# Design review: a nanobody against the helical face of RaiA

Target, ribosome-associated translation inhibitor RaiA from bacteria (possibly one domain of it): MQVLIRGHETAVQPRWRDHIYDRLTKLDRFEERIVRIEFFLTTSHHHLKGIETCHITMKVPRKTVSVKKSADTMIEAIDAACKVVEREVHKLFKDIKERHRRAKETREVKQGLVTYITGGR
Starting binder, a nanobody: EVQLVESGGGLVQPGGSLRLSCTTSTSLFRKFGMGWYRQAPGKQRELVASITSDGSTFYADSMKGRFTISRDNARNTVFLEMNNLTTEDTAVYYCNAFRYDRGGRRQRYWGQGTQVTVSS

The predicted pose of the binder on its target:
């Protein structure tokens, strides 16, 4: 898995980078299945609430997942975006595992690709 | 350099139980995701169970309900409780530790392995 972390018109603060890598540690068992994950961090120079933004683009074979979250702080925006990515990764690979388990059950539930999530809670 | 030392392997009868332990040398243990892998002769190494730094667990399908992974951050130790063992569980079991460092480098460490043998 290739990891890229960028700021839009701002330097990426070390504490943001450290926090991202702590969150990415939770994706370890999927690391070989993820081609690339990119973080694009946008901050307010005016310190306006709800405009610290974390945009994650995750490339897996044949799919791209994009998540954008805004919050009062960059750490909160990173956490919110990472939670969505973690759920989507679980869904993507649950379909493979669900087929094997569903050999003992009656049917398979297909998951869709999440295209975006608005910046609410 | 992180050192991982497994213990608790051995010979057990089918239907029996074992508890594996893996102790780490690092004070950064709580930042690591931990896992148990196994390798039977002539087979590829496979994930058995993993536990994140914050305690979330994952199990391979064939181990679900029989195995339990846990961690003790105070003792820098990860455990695997294995119940209802069968001869198909015979393998060398490896402890694994993983994190990204501050530079984004992958830090992955393996123990030497502990043999688990299930036979009647």
């Amino acid at each position: 898995m290739q990891v890229l972390i960028r700021g839009h018109e701002t330097a990426v603060q070390p504490r943001w980078r450290d926090h991202i890598y702590d969150r990415l540690t939770k994706l370890d068992r999927f690391e070989e299945r993820i081609v690339r994950i990119e973080f694009f961090l946008t901050t307010s120079h005016h310190h306006l609430k709800g405009i610290e933004t974390c945009h994650i683009t995750m490339k897996v074979p044949r799919k791209t997942v994009s998540v954008k979250k805004s919050a009062d702080t960059m750490i909160e925006a990173i956490d919110a975006a990472c939670k969505v990515v973690e759920r989507e990764v679980h869904k993507l690979f649950k379909d493979i595992k669900e087929r094997h388990r569903r050999a003992k059950e009656t049917r398979e539930v297909k998951q869709g690709l999440v295209t975006y999530i608005t910046g609410g809670r | 350099e992180v050192q991982l030392v497994e213990s608790g392997g051995g010979l057990v009868q089918p239907g029996g139980s074992l508890r594996l332990s893996c102790t780490t040398s690092t004070s950064l243990f709580r930042k690591f995701g931990m896992g148990w892998y196994r390798q039977a002769p002539g087979k590829q190494r496979e994930l058995v169970a993993s536990i994140t730094s914050d305690g979330s667990t994952f199990y391979a399908d064939s181990m679900k309900g029989r195995f339990t992974i846990s961690r003790d951050n105070a003792r820098n130790t990860v455990f695997l409780e294995m119940n209802n063992l069968t001869t198909e569980d015979t393998a060398v079991y490896y402890c694994n530790a993983f994190r990204y460092d501050r530079g984004g480098r992958r830090q992955r460490y393996w123990g030497q392995g502990t043999q688990v043998t299930v036979s009647s």

RaiA binds bacterial ribosomes and restrains translation. Every structure and every binding outcome below was computed, not measured in a laboratory. Numbering runs sequentially along each chain shown.

## The site and the starting contacts

The nanobody sat on a helical, highly charged face of the target, where acids (Asp22, Asp28, Glu31) alternate with bases (Lys26, Arg29) around a less polar patch of Tyr21, Leu24 and Thr25. In the starting design, binder CDR3 supplied Tyr100 against Met1, Tyr21 and Leu24, Phe98 against Thr25 and Asp28, and arginines 102, 106 and 108 paired with Asp18, Glu31 and Asp28. Lys31 in CDR1 paired with Asp22, and Asp54 in CDR2 with Lys26.

Each mutant was compared with the incumbent, the best design so far, and replaced it only if predicted to bind better.

## CDR2 over Lys26 and Arg29

The first mutant carried Phe58Asp, in CDR2. With the incumbent as the baseline, this swap was predicted to lower affinity for the target, so Phe58 stayed. Phe58 had rested against target Arg29. An acid there could in principle pair with the arginine, but the mutant's modelled placement was too uncertain to show whether it did, and the loss went unexplained.

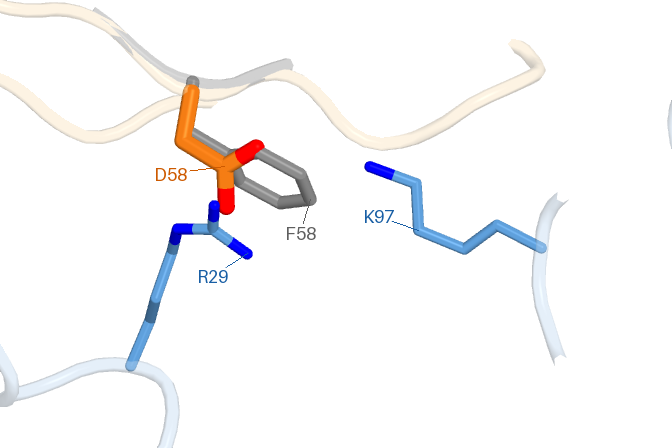
Phe58Asp, laid onto the earlier design's pose, with target residues Arg29 and Lys97. Each close-up shows one of several predicted models, with close polar atoms joined by dashes; the text counts only contacts that most of the models share.

The next mutant combined Gly33Ser in CDR1, Thr52Gln in CDR2 and Tyr100Gly in CDR3. For the binder carrying all three, association with the target was predicted to be strongly disfavored relative to the incumbent, and none was kept. Gly33 had only grazed Thr25 and Thr52 had lain against Lys26, while Tyr100 had covered Met1, Tyr21 and Leu24, with a backbone hydrogen bond to Thr25. Glycine has no side chain to provide that cover, which probably contributed, though the three swaps cannot be separated.

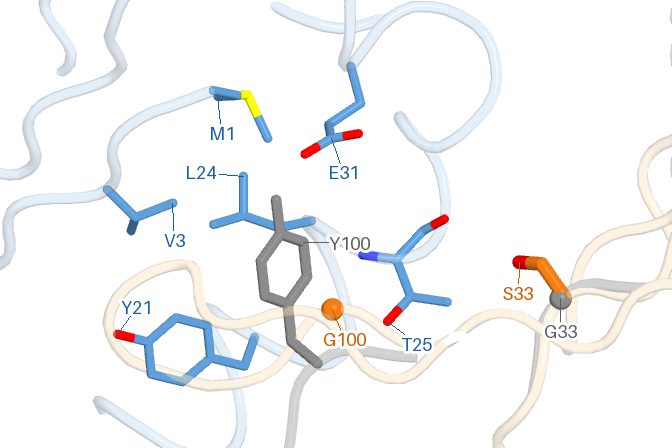
Tyr100Gly and Gly33Ser, laid onto the earlier design's pose, with target residues Met1, Val3, Tyr21, Leu24, Thr25 and Glu31.

Another triple mutant joined Thr52Phe + Phe58Asp in CDR2 with Arg106Lys in CDR3. Predicted affinity after these swaps stood above that of the incumbent, and all three were carried forward. Phe52 reached Thr25 as well as Lys26, Asp58 paired with Arg29 and Lys94, and Lys106 paired with both Asp28 and Glu31. The pose shifted too: Ser56 gained a hydrogen bond to Lys26, while Tyr100 lost its backbone bond and Arg102 its packing against Asp18. An acid between two bases is a likely source of gain, but Phe58Asp had failed alone, so the benefit seems to depend on its companions or the new pose.

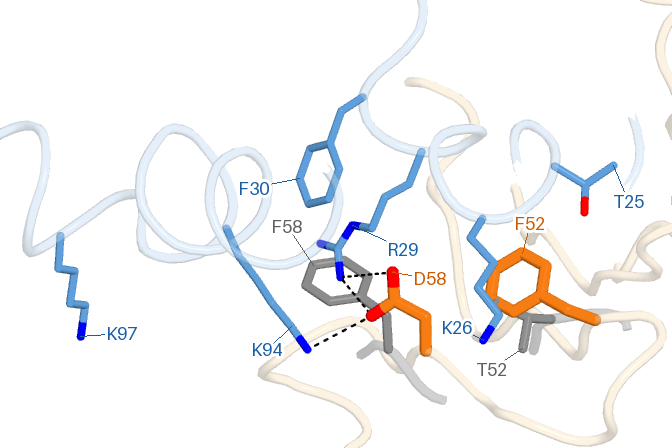
Phe58Asp and Thr52Phe, with target residues Thr25, Lys26, Arg29, Phe30, Lys94 and Lys97.

## The CDR2 serines

Ser50Arg came next, in CDR2. Once it was in the sequence, affinity was predicted to be far lower, and Ser50 was retained. The serine had made no lasting contact with the target, and the arginine's modelled position was not reliable. A long, charged side chain probably fitted poorly where a small one had sat.

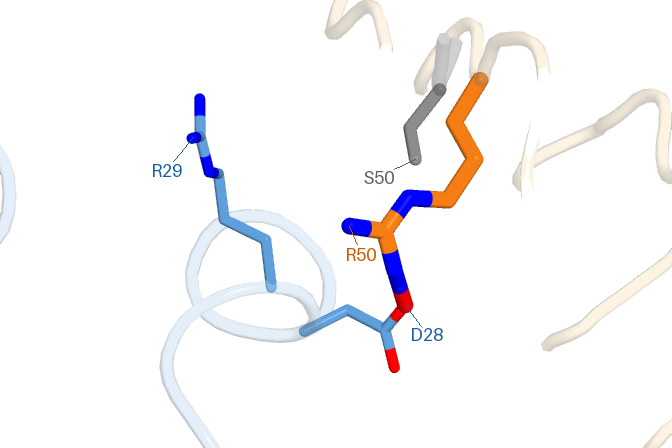
Ser50Arg, with target residues Asp28 and Arg29.

Ser56Arg tested the same loop. Carrying it, the binder was predicted to form a far weaker interaction with the target than the incumbent did, and the swap was dropped. Ser56 had hydrogen-bonded to Lys26. Arginine would bring a second positive charge towards that lysine, and repulsion is a plausible reason for the loss, although no dependable pose was available to confirm it.

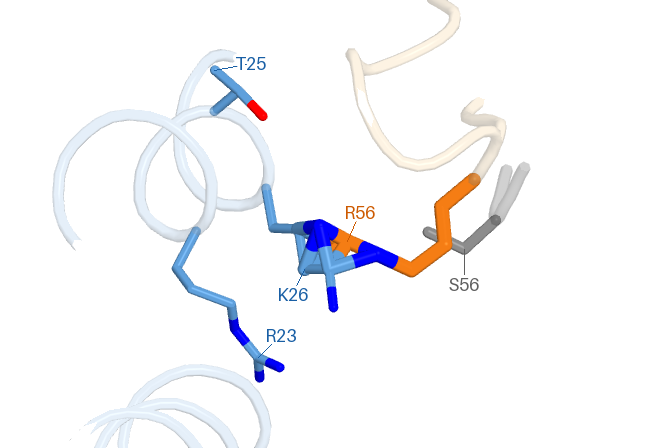
Ser56Arg, with target residues Arg23, Thr25 and Lys26.

## Thr25, Asp28 and the Asp22 edge

Phe98Leu changed a CDR3 residue. With the incumbent as the baseline, it was predicted to raise affinity for the target, and Leu98 was carried forward. Leucine covered the same residues as phenylalanine, Thr25 and Asp28, and Lys106 gave up its packing against Glu31. The contacts therefore do not account for the gain; they show only that an aromatic ring was not required here.

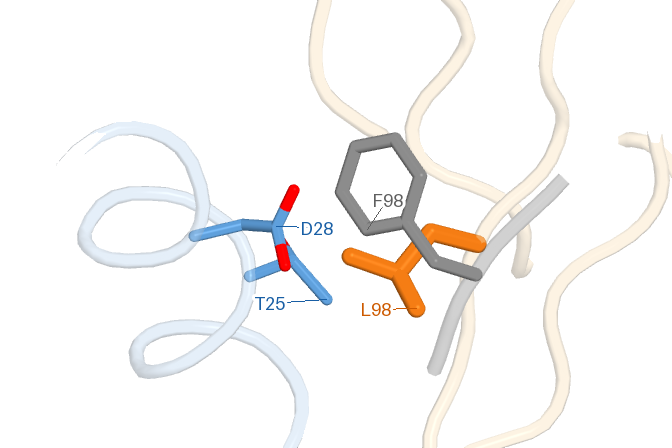
Phe98Leu, with target residues Thr25 and Asp28.

A double mutant paired Ser53Thr in CDR2 with Arg102Ser in CDR3. For the binder carrying both, association with the target was predicted to be favored over the incumbent, and both were kept. Ser53 had only brushed Asp22, whereas Thr53 hydrogen-bonded to it and packed against it. Residue 102 was peripheral before and after, with arginine grazing Arg17 and serine grazing Arg17 and Tyr21. Threonine's extra methyl group may have helped the packing, but the separate contribution of each swap is unknown.

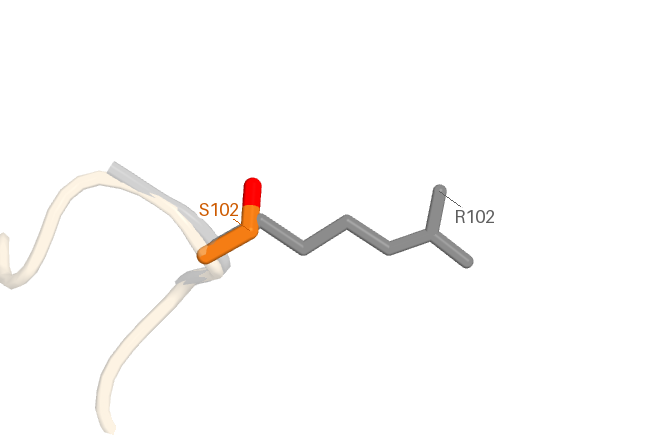
Arg102Ser, with no target residue close enough to be drawn.

Asp101Met + Gly104Val followed, both in CDR3. Predicted affinity after these swaps stood below that of the incumbent, and neither was adopted. Asp101 and Gly104 had each made only slight contact with Tyr21; Met101 did the same and Val104 lost touch. The pose moved, and Tyr100 gained packing against Met1 and Asp28 plus a hydrogen bond to Asp28. Those additions would suggest improvement, so the contacts leave the loss unexplained.

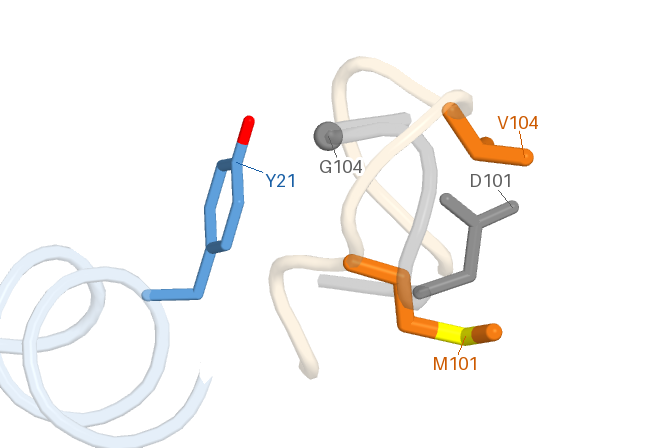
Gly104Val and Asp101Met, with the old binder laid onto the new pose and target residue Tyr21.

## Position 58 among Arg29, His90 and Lys94

Phe52Leu + Asp58Tyr altered two CDR2 residues. Once both were in the sequence, affinity was predicted to be far lower, and the incumbent stood. Phe52 had covered Thr25 and Lys26; Asp58 had paired with Arg29 and Lys94 and hydrogen-bonded to His90. Removing the acid probably cost those charge pairs, but the mutant had no trustworthy pose and the swaps came together.

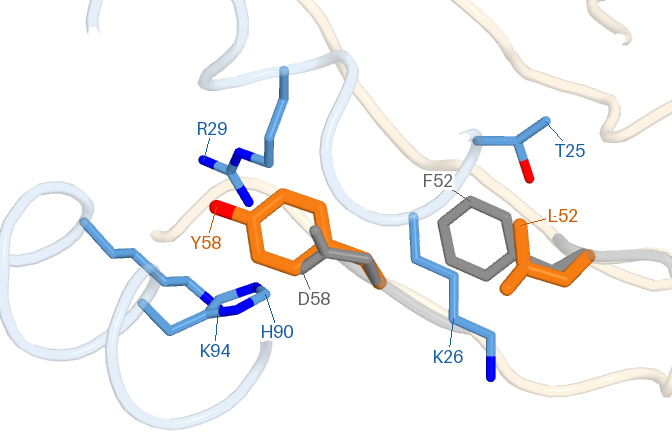
Asp58Tyr and Phe52Leu, laid onto the earlier design's pose, with target residues Thr25, Lys26, Arg29, His90 and Lys94.

Asp58Ser was tried alone. Carrying it, the binder was predicted to form a weaker interaction with the target than the incumbent did, and Asp58 remained. Ser58 kept only a hydrogen bond to Arg29, and Thr53 lost its packing against Asp22. Serine is polar but uncharged, so it could not replace the salt bridges, a likely reason for the drop.

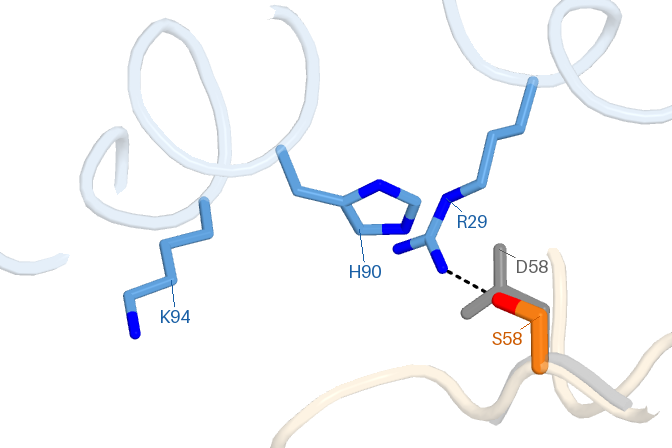
Asp58Ser, with target residues Arg29, His90 and Lys94.

## CDR3 and the acids Asp28 and Glu31

Arg108Gly removed a CDR3 side chain. With the incumbent as the baseline, it was predicted to lower affinity for the target, and Arg108 stayed. Its salt bridge with Asp28 disappeared. In the shifted pose, Tyr100 gained a hydrogen bond to Asp28, but Thr53 lost both contacts with Asp22 and Asp58 lost its bond to His90. Losing a positive charge opposite an acid probably mattered.

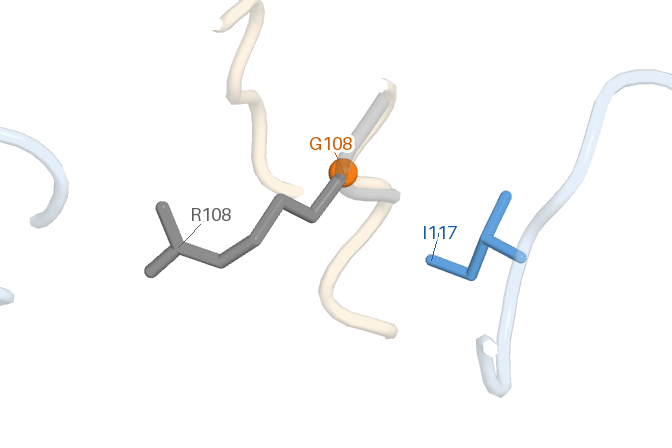
Arg108Gly, with the old binder laid onto the new pose and target residue Ile117.

Phe52Tyr in CDR2 was joined with Lys106Ser in CDR3. For the binder carrying both, association with the target was predicted to be disfavored relative to the incumbent, and neither advanced. Tyr52 still covered Thr25 and Lys26, but Ser106 replaced salt bridges to Asp28 and Glu31 with one hydrogen bond to Glu31. The pose shifted: Lys31 paired with Asp22 and Tyr100 reached Met1 and Val3, while Thr53 lost Asp22 and Asp58 lost His90. The missing charge at 106 is the likelier culprit, though the pairing leaves doubt.

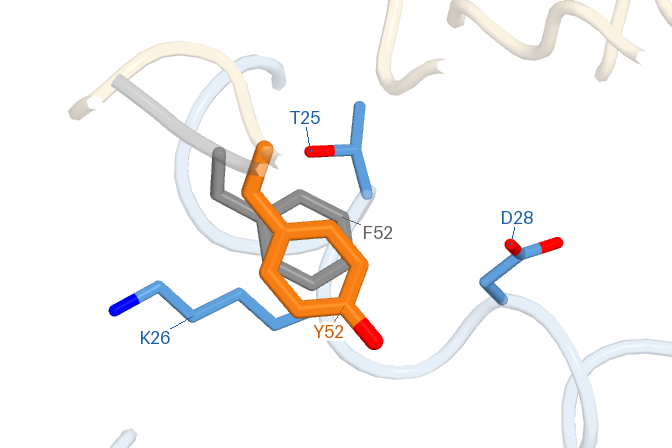
Phe52Tyr, with target residues Thr25, Lys26 and Asp28.

Leu98Lys + Arg99Ile + Gly104Arg changed three CDR3 positions. Predicted affinity after these swaps stood far below that of the incumbent, and all were rejected. Leu98 had packed against Thr25 and Asp28, while Arg99 and Gly104 had only skimmed Thr25 and Tyr21. Without a reliable pose, the contacts could not show which swap did the damage.

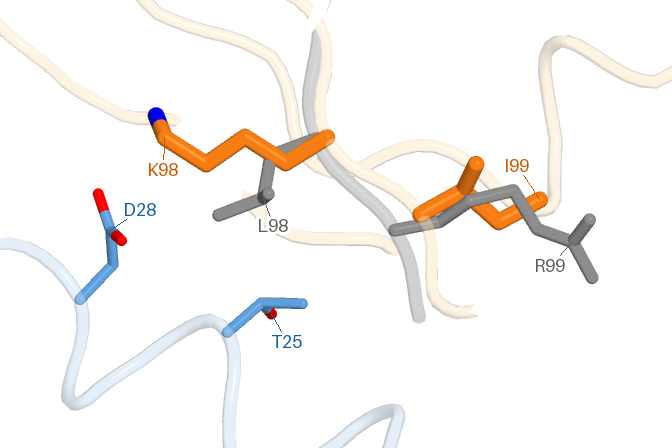
Leu98Lys and Arg99Ile, laid onto the earlier design's pose, with target residues Thr25 and Asp28.

## Position 58 again, then CDR1

Asp58Tyr was now tested by itself. Once it was in the sequence, affinity was predicted to be lower, and Asp58 was kept. Tyr58 packed against and hydrogen-bonded to Arg29, but the links to Lys94 and His90 vanished, as did Thr53's contacts with Asp22. As with serine, an uncharged residue could not supply the salt bridges. The fall was smaller than when Phe52Leu came along, which hints that Phe52 also contributed.

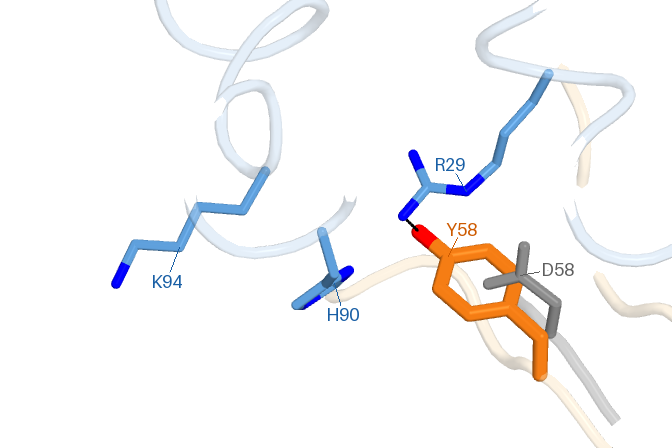
Asp58Tyr, with target residues Arg29, His90 and Lys94.

Gly33Ala placed a methyl group in CDR1. Carrying it, the binder was predicted to form a stronger interaction with the target than the incumbent did, and Ala33 was carried forward. Gly33 had made no lasting contact; Ala33 packed against Thr25. That small added contact plausibly explains the gain.

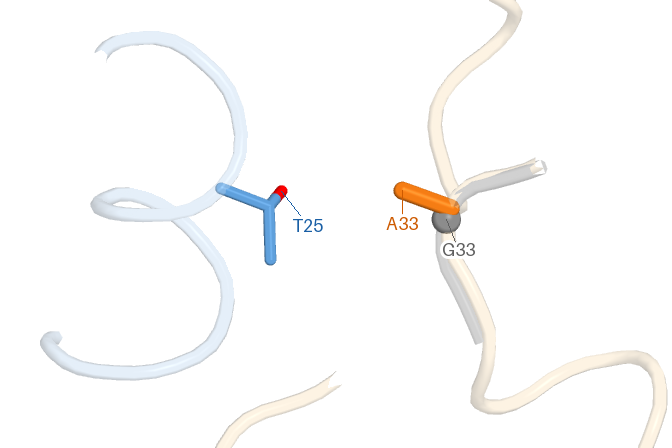
Gly33Ala, with target residue Thr25.

## The best design and what this site wants

The overall best combined Gly33Ala, Thr52Phe, Ser53Thr, Phe58Asp, Phe98Leu, Arg102Ser and Arg106Lys, and was predicted to bind far better than the starting design.
Final binder: EVQLVESGGGLVQPGGSLRLSCTTSTSLFRKFAMGWYRQAPGKQRELVASIFTDGSTDYADSMKGRFTISRDNARNTVFLEMNNLTTEDTAVYYCNALRYDSGGRKQRYWGQGTQVTVSS

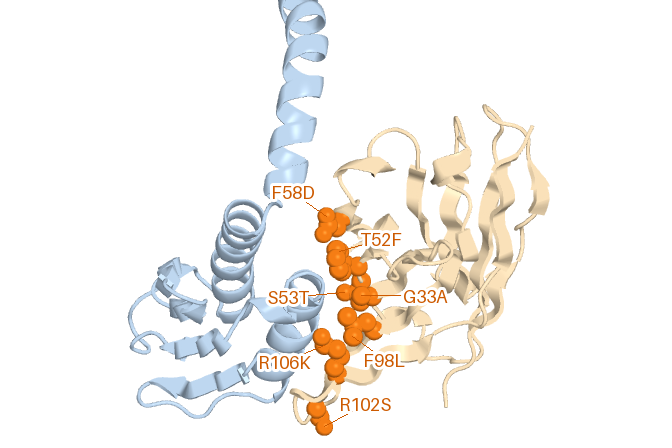
The whole final complex, with the target pale blue, the binder pale orange, and the side chains that differ from the start shown as orange spheres.

The predictions favor matching charge to charge around a small, less polar center. At 58 they favor an acid facing Arg29 and His90, with Asp61 pairing with Lys94 nearby; serine and tyrosine both fell short, yet the acid helped only alongside other changes. Arg108 is favored opposite Asp28, and a base at 106 near Asp28 and Glu31, though 106 was never tested alone.

Around Thr25, the predictions favor Ala33, Leu98 and, less certainly, Phe52. Tyr100 appears valuable against Tyr21, Leu24 and Thr25, and Thr53 against Asp22, but both were tested only in combinations. Asp54, paired with Lys26, was never varied.

The predictions advise against arginine at 50 or 56, and give no support for the combined changes tried at 101 and 104.